Designing a minibinder for RNA polymerase subunit epsilon

The target is DNA-directed RNA polymerase subunit epsilon from Streptococcus sanguinis.

Target sequence: MIYKVFYQETKERSPRREKTRALYLEIEAANELEGRIQARKLIEENTPYNIEFIELLSDKHLEYEKESGTFELTEF

Starting binder: MTKEELLQLVLEDSLMVIDFKGGNEEDLSEEVAEEAKDKEAKKMVKRIIKKSKKLRKIVKKLKKKKGKGVAESIIFVIMYKALKQLQ

Structure prediction before any mutation:
């Protein structure tokens, strides 16, 4: 499963959308909910990033992301 | 993490995706019909939203942008899908 993590590098309480960045994680899990927990944990353990929200990519959305030319999996 | 905490995370993330992208999830109509019959899910959703300031803000924004009926349908579909995964 591929999760798109939306995050900011700033500690602001009211984050601005133009400061939002995204990264992609490949997660092996029994279901979406477990994978979401693992994705959140990986970010929290390996980065100082402030997670805004996490999206599980459907196969269709993953195809769109790959076609954009900016898709790259993050590994820790 | 409890079942309720997991459902809260899914709802928060899913509604944030919708708000960020400025669009609707396209395949909501079929799942809305199924969820409309689940009164226990409605009670759980209401409780989860009440406990989270983040959810209250984004739900209020969603209702303002899409109308109460559409917003409630979107929320119930998300929770229905999440509940099925826990079974």
């Amino acid at each position: 499963m591929i999760y798109k993590v939306f995050y900011q590098e700033t500690k602001e309480r009211s984050p601005r959308r133009e400061k939002t960045r995204a990264l992609y994680l490949e997660i092996e899990a029994a279901n979406e909910l477990e994978g979401r927990i693992q994705a959140r944990k990986l970010i929290e353990e390996n980065t100082p990033y402030n997670i805004e929200f996490i999206e599980l990519l459907s196969d269709k959305h993953l195809e769109y992301e790959k076609e954009s030319g900016t898709f790259e999996l993050t590994e820790f | 993490m409890t079942k309720e905490e997991l459902l809260q995370l899914v709802l928060e993330d899913s509604l944030m995706v919708i708000d960020f992208k400025g669009g609707n999830e396209e395949d909501l109509s079929e799942e809305v019909a199924e969820e409309a019959k689940d009164k226990e899910a409605k009670k759980m959703v209401k409780r989860i939203i009440k406990k989270s300031k983040k959810l209250r803000k984004i739900v209020k924004k969603l209702k303002k942008k899409k109308g109460k009926g559409v917003a409630e349908s979107i929320i119930f579909v998300i929770m229905y899908k999440a509940l099925k995964q826990l079974q």

Every structure and every effect on binding described here is a computed prediction, not a measurement.

The first step is V17Q/F20Y/K21R/D27E. On the binder's first helix, Val17 touches target Phe53 and Glu55, Phe20 touches target Phe6, Thr20 and Phe53, and Lys21 forms a salt bridge with target Glu55. Binder Asp27, in a loop, has no steady partner. In summary, the prediction is a probable setback, so the starting binder remains the template, the design that further changes build on. Gln17 keeps the old contacts and Arg21 adds target His61, but Tyr20 loses target Thr20. Contacts with target Leu33 and Ile37 also thin out, which may outweigh the gain.

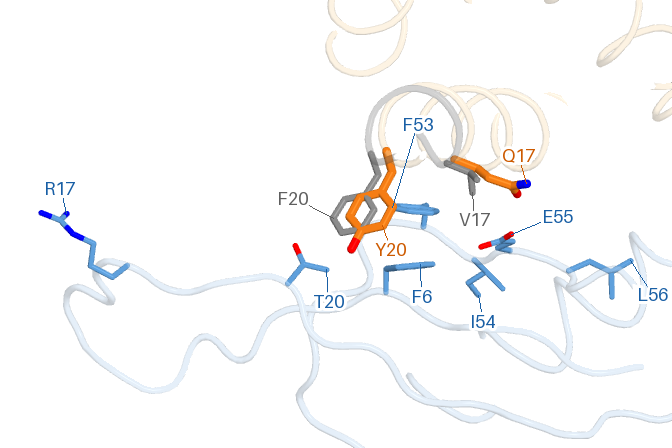
V17Q and F20Y, with old side chains in gray, new ones in orange, and target residues including Phe6, Phe53 and Glu55 in blue. Each close-up shows one of several predicted models, with close polar atoms joined by dashes; the discussion ignores those that don't recur across predictions.

Next is V17H/D19W/K21H/Q85K. Besides revisiting positions 17 and 21, it replaces binder Asp19, which pairs with target Arg17, and Gln85 on helix 5, which hydrogen-bonds to target Glu32. What this variant does to predicted binding is reduce it sharply. It cannot be placed reliably on the target, perhaps because several polar links are disturbed at once.

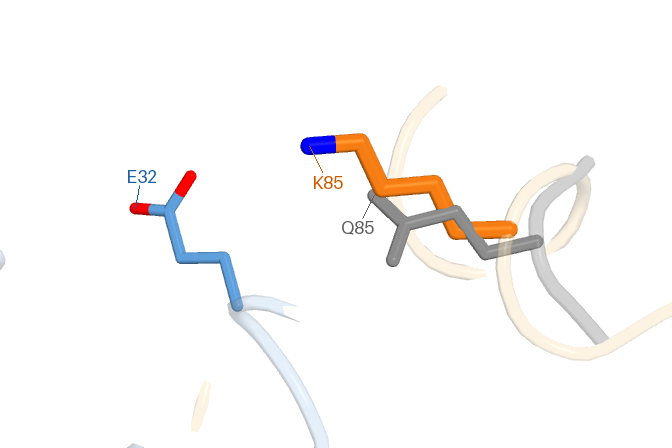
Q85K near target Glu32, with the old binder laid onto the new pose.

In L6K/V17Q/F20Y/V45A, two earlier changes return alongside changes to binder Leu6, which touches target Ile37, and Val45, which has no steady contact. Predicted affinity improves slightly, and this becomes the template. Lys6 lies against target Leu33 and Ile37, its long hydrocarbon stem apparently standing in for leucine, while Gln17 now hydrogen-bonds to target Glu55. V17Q/F20Y has now appeared with opposite outcomes, so the accompanying changes seem to matter.

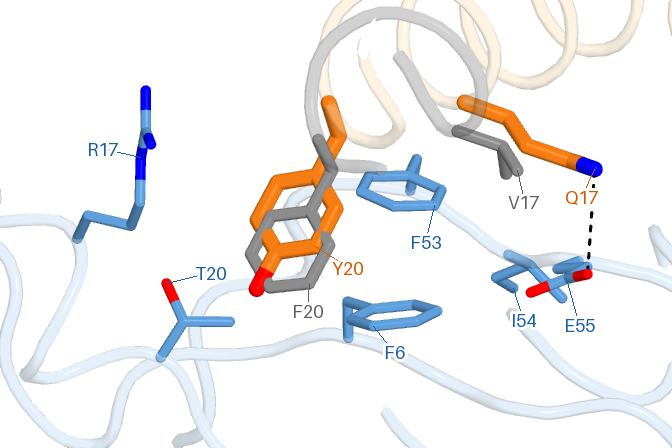
F20Y and V17Q beside target Phe6, Thr20, Phe53 and Glu55.

S14M/K21R/K66M/E72M alters binder Lys21, the partner of target Glu55, and three residues without steady target contacts. The binder bearing it is predicted to outperform the template, and replaces it. Arg21 keeps the salt bridge despite nearing the positive target Lys4, Met14 grazes target Glu32 and Arg36, and binder Met16 gains target Glu52. Broader coverage by helix 1 may explain the gain, although Gln17 loses its hydrogen bond.

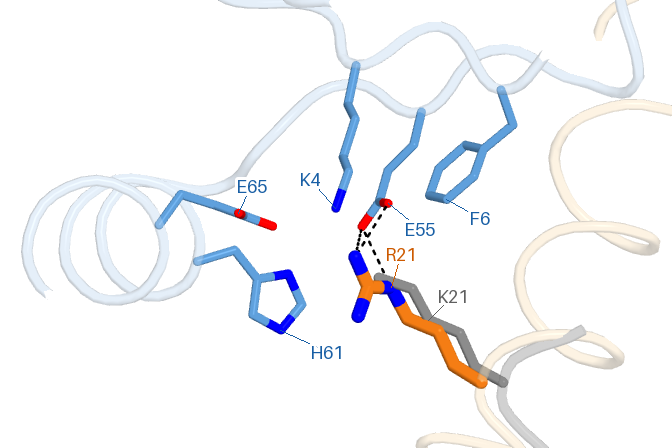
K21R among target Lys4, Glu55 and His61.

V10Q/M14D/Q17K stays on helix 1, where Val10 touches target Leu33, Met14 skims target Glu32 and Arg36, and Gln17 lies over target Phe53 and Glu55. The computed result is a setback. Gln10 and Asp14 both bond to target Arg36, but Asp14 also sits near the negative target Glu32, and binder Asp13 loses its hydrogen bond to the backbone of target Ile54. These costs plausibly exceed the value of the new bonds.

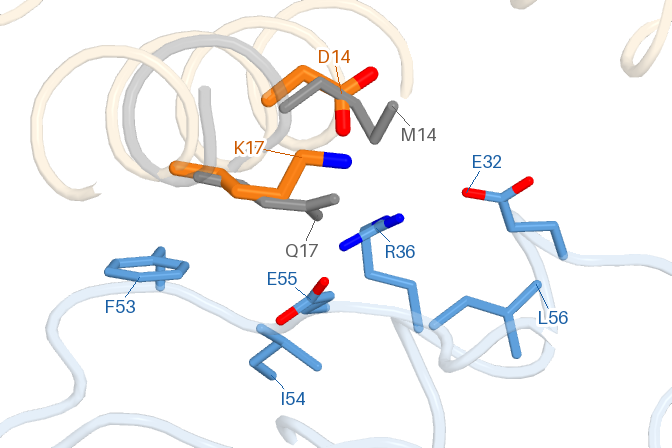
Q17K and M14D with target Glu32, Arg36, Phe53 and Glu55.

N24S/E26V/I74L/A82L changes two loop residues and two on helix 5, none in steady contact with the target. Its modelled effect is to reduce binding. Leu82 reaches target Leu33, but binder Asp13 loses target Phe53 and binder Met16 loses target Glu52. Helix 1 may have shifted, though no single change can be blamed.

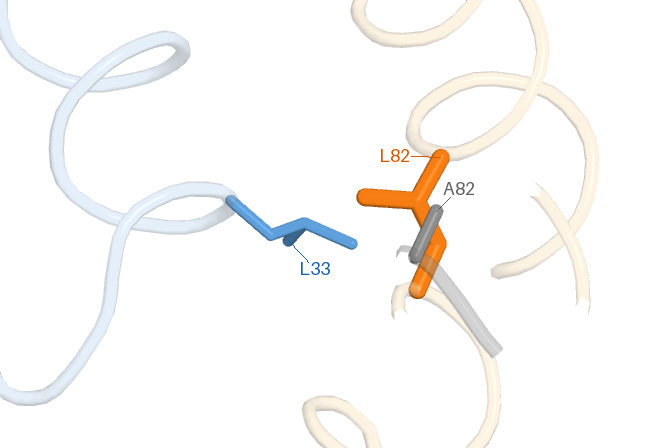
A82L next to target Leu33.

Q8K/E35M/I48V also involves binder residues without steady target partners, one on each of the first three helices. Expected affinity improves, and all three changes are carried forward. The new side chains stay off the target, and the only added contact is between binder Val10 and target Arg36. The contacts do little to explain this result.

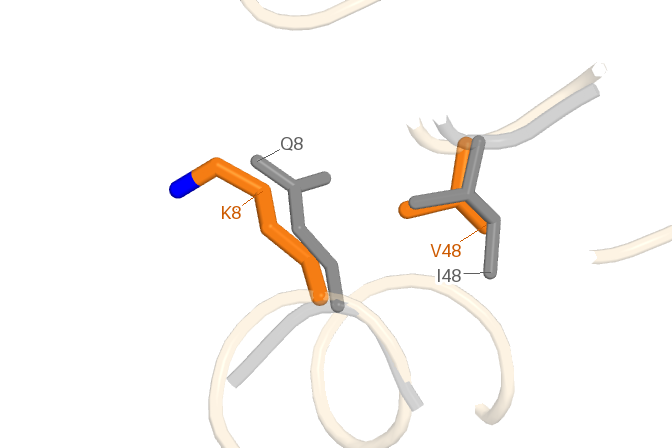
Q8K and I48V, with no target residue close enough to draw.

The next step is M16L/R21Y/Q85S. In the template, Met16 touches target Phe53, Arg21 pairs with target Glu55 and leans on target His61, and Gln85 hydrogen-bonds with target Asn31 and Leu33. The variant is predicted to perform like the template, which stays. Leu16 keeps target Phe53, Tyr21 hydrogen-bonds to target Glu55, and the short Ser85 only brushes its old partners. These positions seem to allow some variety, unless gains and losses are cancelling.

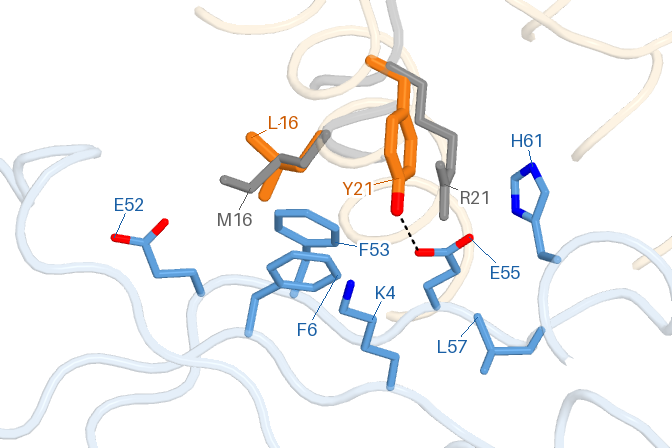
R21Y and M16L with target Glu52, Phe53, Glu55 and His61.

L9D/D13Q/M16V/R21S changes binder Met16 and Arg21 again, along with Leu9, which rests on target Arg40, and Asp13. That aspartate forms salt bridges with target Arg36 and Arg40 and hydrogen-bonds to the backbone of target Ile54. The prediction amounts to a large setback. No dependable binding arrangement emerges, possibly because the salt bridges at binder positions 13 and 21 are removed together.

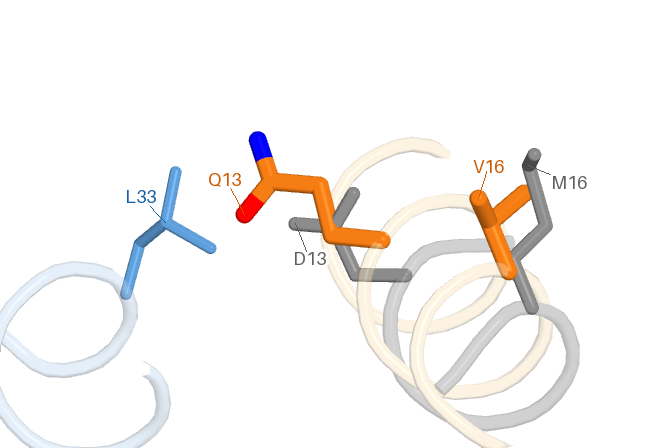
D13Q and M16V with target Leu33, the old binder laid onto the new pose.

D13N/I78L swaps the same aspartate for its neutral lookalike and alters binder Ile78, which has no steady target contact. Relative to the template, predicted binding falls steeply. Asn13 keeps the neighbors and the backbone hydrogen bond, but not the salt bridges to target Arg36 and Arg40. Lost charge is the likeliest cause, although I78L may contribute, and binder Tyr20 also slips off target Phe6.

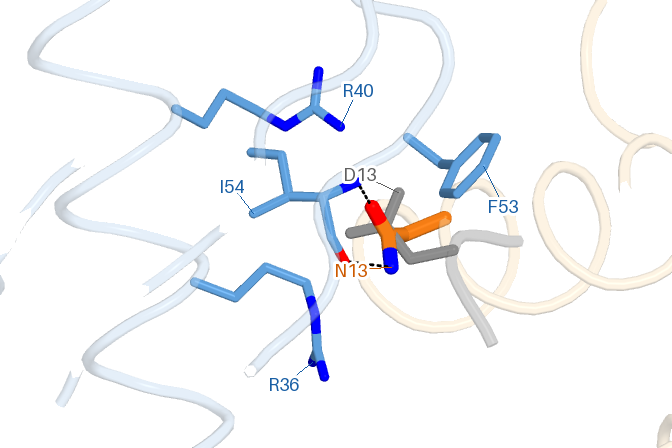
D13N among target Arg36, Arg40, Phe53 and Ile54.

M14E/Q17M revisits binder Met14, at the edge of target Glu32 and Arg36, and binder Gln17, over target Phe53 and Glu55. Computed affinity worsens. Met17 keeps those neighbors, while Glu14 pairs with target Arg36 but approaches target Glu32. As with aspartate here, repulsion between the acids may undercut the salt bridge, though position 17 changes in both cases too.

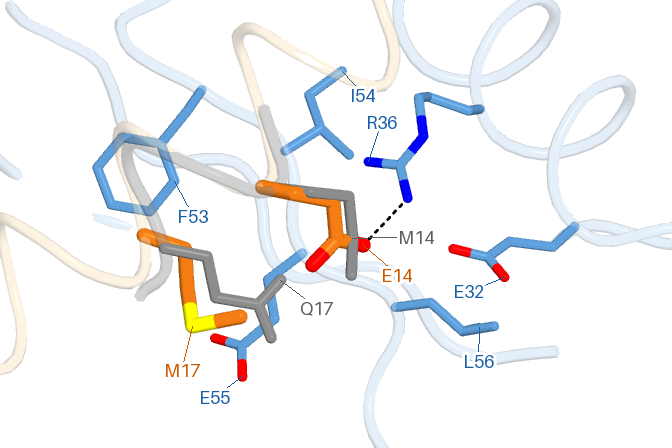
Q17M and M14E with target Glu32, Arg36, Phe53 and Glu55.

V70K/A82L turns to helix 5, where Val70 has no steady partner and Ala82 only just reaches target Leu33. This binder is predicted to outperform the template and takes its place. Leu82 sits against target Leu33, binder Val10 adds target Ile37, and binder Met14 settles onto target Glu32 and Arg36. Closer nonpolar packing may make up for binder Asp13 losing its bridge to target Arg36. The earlier setback involving A82L may therefore have come from its companion changes.

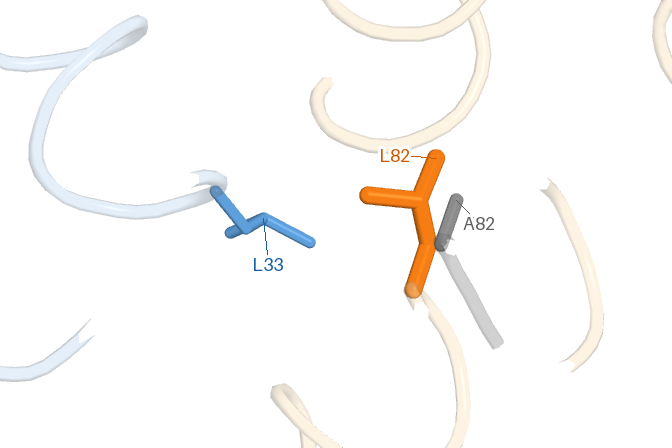
A82L beside target Leu33.

L9D/Q17W replaces binder Leu9, on target Arg40, and binder Gln17, which now hydrogen-bonds to target Arg36 and the backbone of target Leu56. The modelled outcome is a large setback. Asp9 hardly reaches target Arg40 and forms no salt bridge. Trp17 adds target Phe6 but lacks the glutamine's hydrogen bonds, and binder Asp13 loses its bond to target Ile54. The bulky ring, the lost leucine or both may unseat the helix.

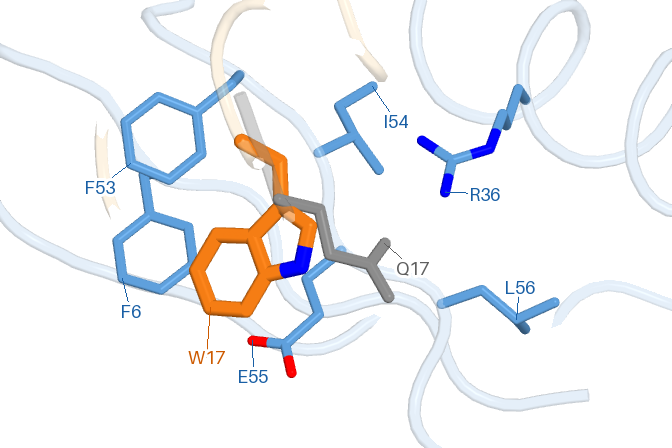
Q17W among target Phe6, Arg36, Phe53, Glu55 and Leu56.

V10T/Y20K changes binder Val10, against target Arg36 and Ile37, and binder Tyr20, against target Phe6 and Phe53. The pair greatly reduces predicted binding. Lys20 gains a salt bridge with target Glu52 but leaves target Phe6, Thr10 leaves target Ile37, and binder Met14 loses its packing. Even with binder Asp13 bridging to target Arg36 again, charge pairs appear not to replace the nonpolar contacts.

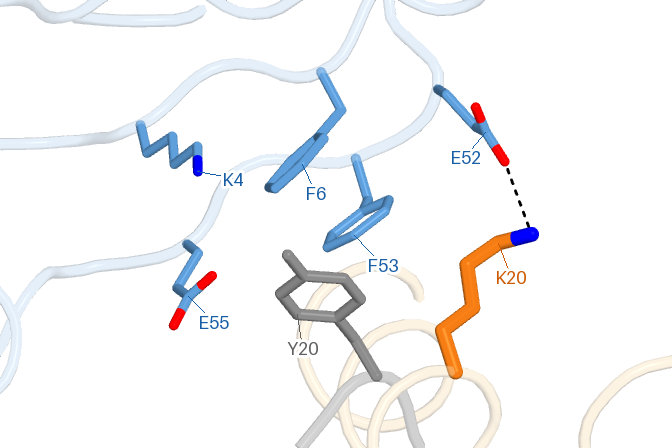
Y20K with target Phe6, Glu52 and Phe53.

K6V/L9D/D13Y/Q17H runs along helix 1. Lys6 now pairs with target Glu34, Leu9 and Asp13 meet target Arg40, and Asp13 and Gln17 hydrogen-bond to the target's backbone. Expected affinity is far worse. The binder's position on the target becomes uncertain, probably because so many of the helix's attachments change together.

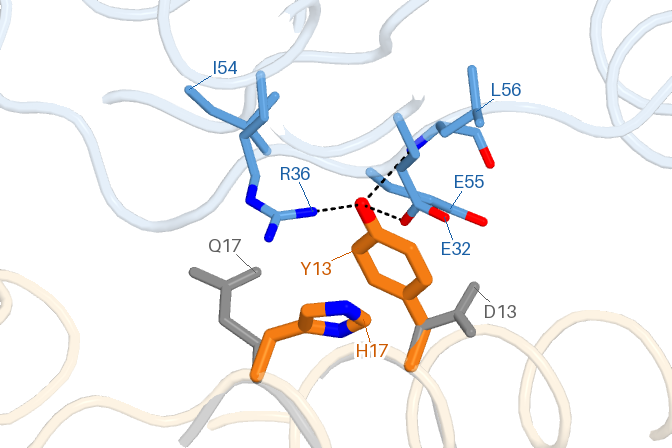
D13Y and Q17H near target Arg36, Ile54 and Leu56, with the old binder laid onto the new pose.

The best design is thus the template made by V70K/A82L, predicted to bind far better than the start. In full, it carries L6K/Q8K/S14M/V17Q/F20Y/K21R/E35M/V45A/I48V/K66M/V70K/E72M/A82L.

Final binder: MTKEEKLKLVLEDMLMQIDYRGGNEEDLSEEVAEMAKDKEAKKMAKRVIKKSKKLRKIVKKLKKKMGKGKAMSIIFVIMYKLLKQLQ

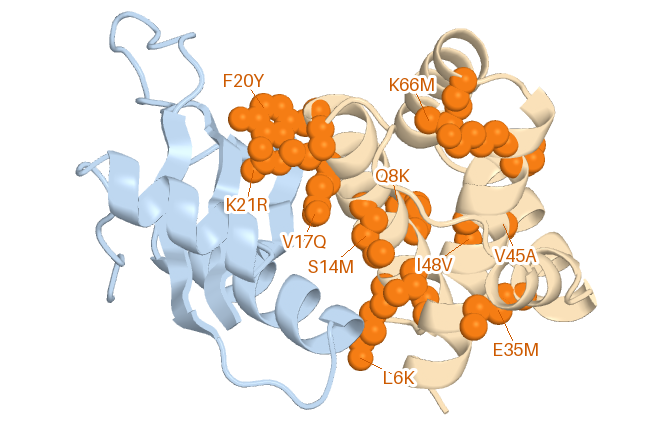
The final complex, with the target in pale blue, the binder in pale orange and side chains that differ from the start as orange spheres.

The predictions favor a binder whose first helix lies across the target's strand from Glu52 to Leu56 and its helix bearing Arg36, Ile37 and Arg40. Since the changes came in groups, individual roles remain inferences. The strongest case is for aspartate at binder position 13, pairing with target Arg40 and bonding to the backbone of target Ile54. Glutamine at 17 offers further hydrogen bonds, an aromatic ring at 20 covers target Phe6 and Phe53, and position 21 suits a side chain that can bond to target Glu55.

Around these, the predictions favor nonpolar packing from binder Leu9, Val10, Met14 and Met16, with Lys6 reaching target Glu34, and binder Leu82, Gln85 and Leu86 gathered around target Leu33. They argue against removing the charge at binder position 13, placing acids at 9 or 14, putting large rings at 17, or trading the nonpolar contacts at 10 and 20 for polar ones.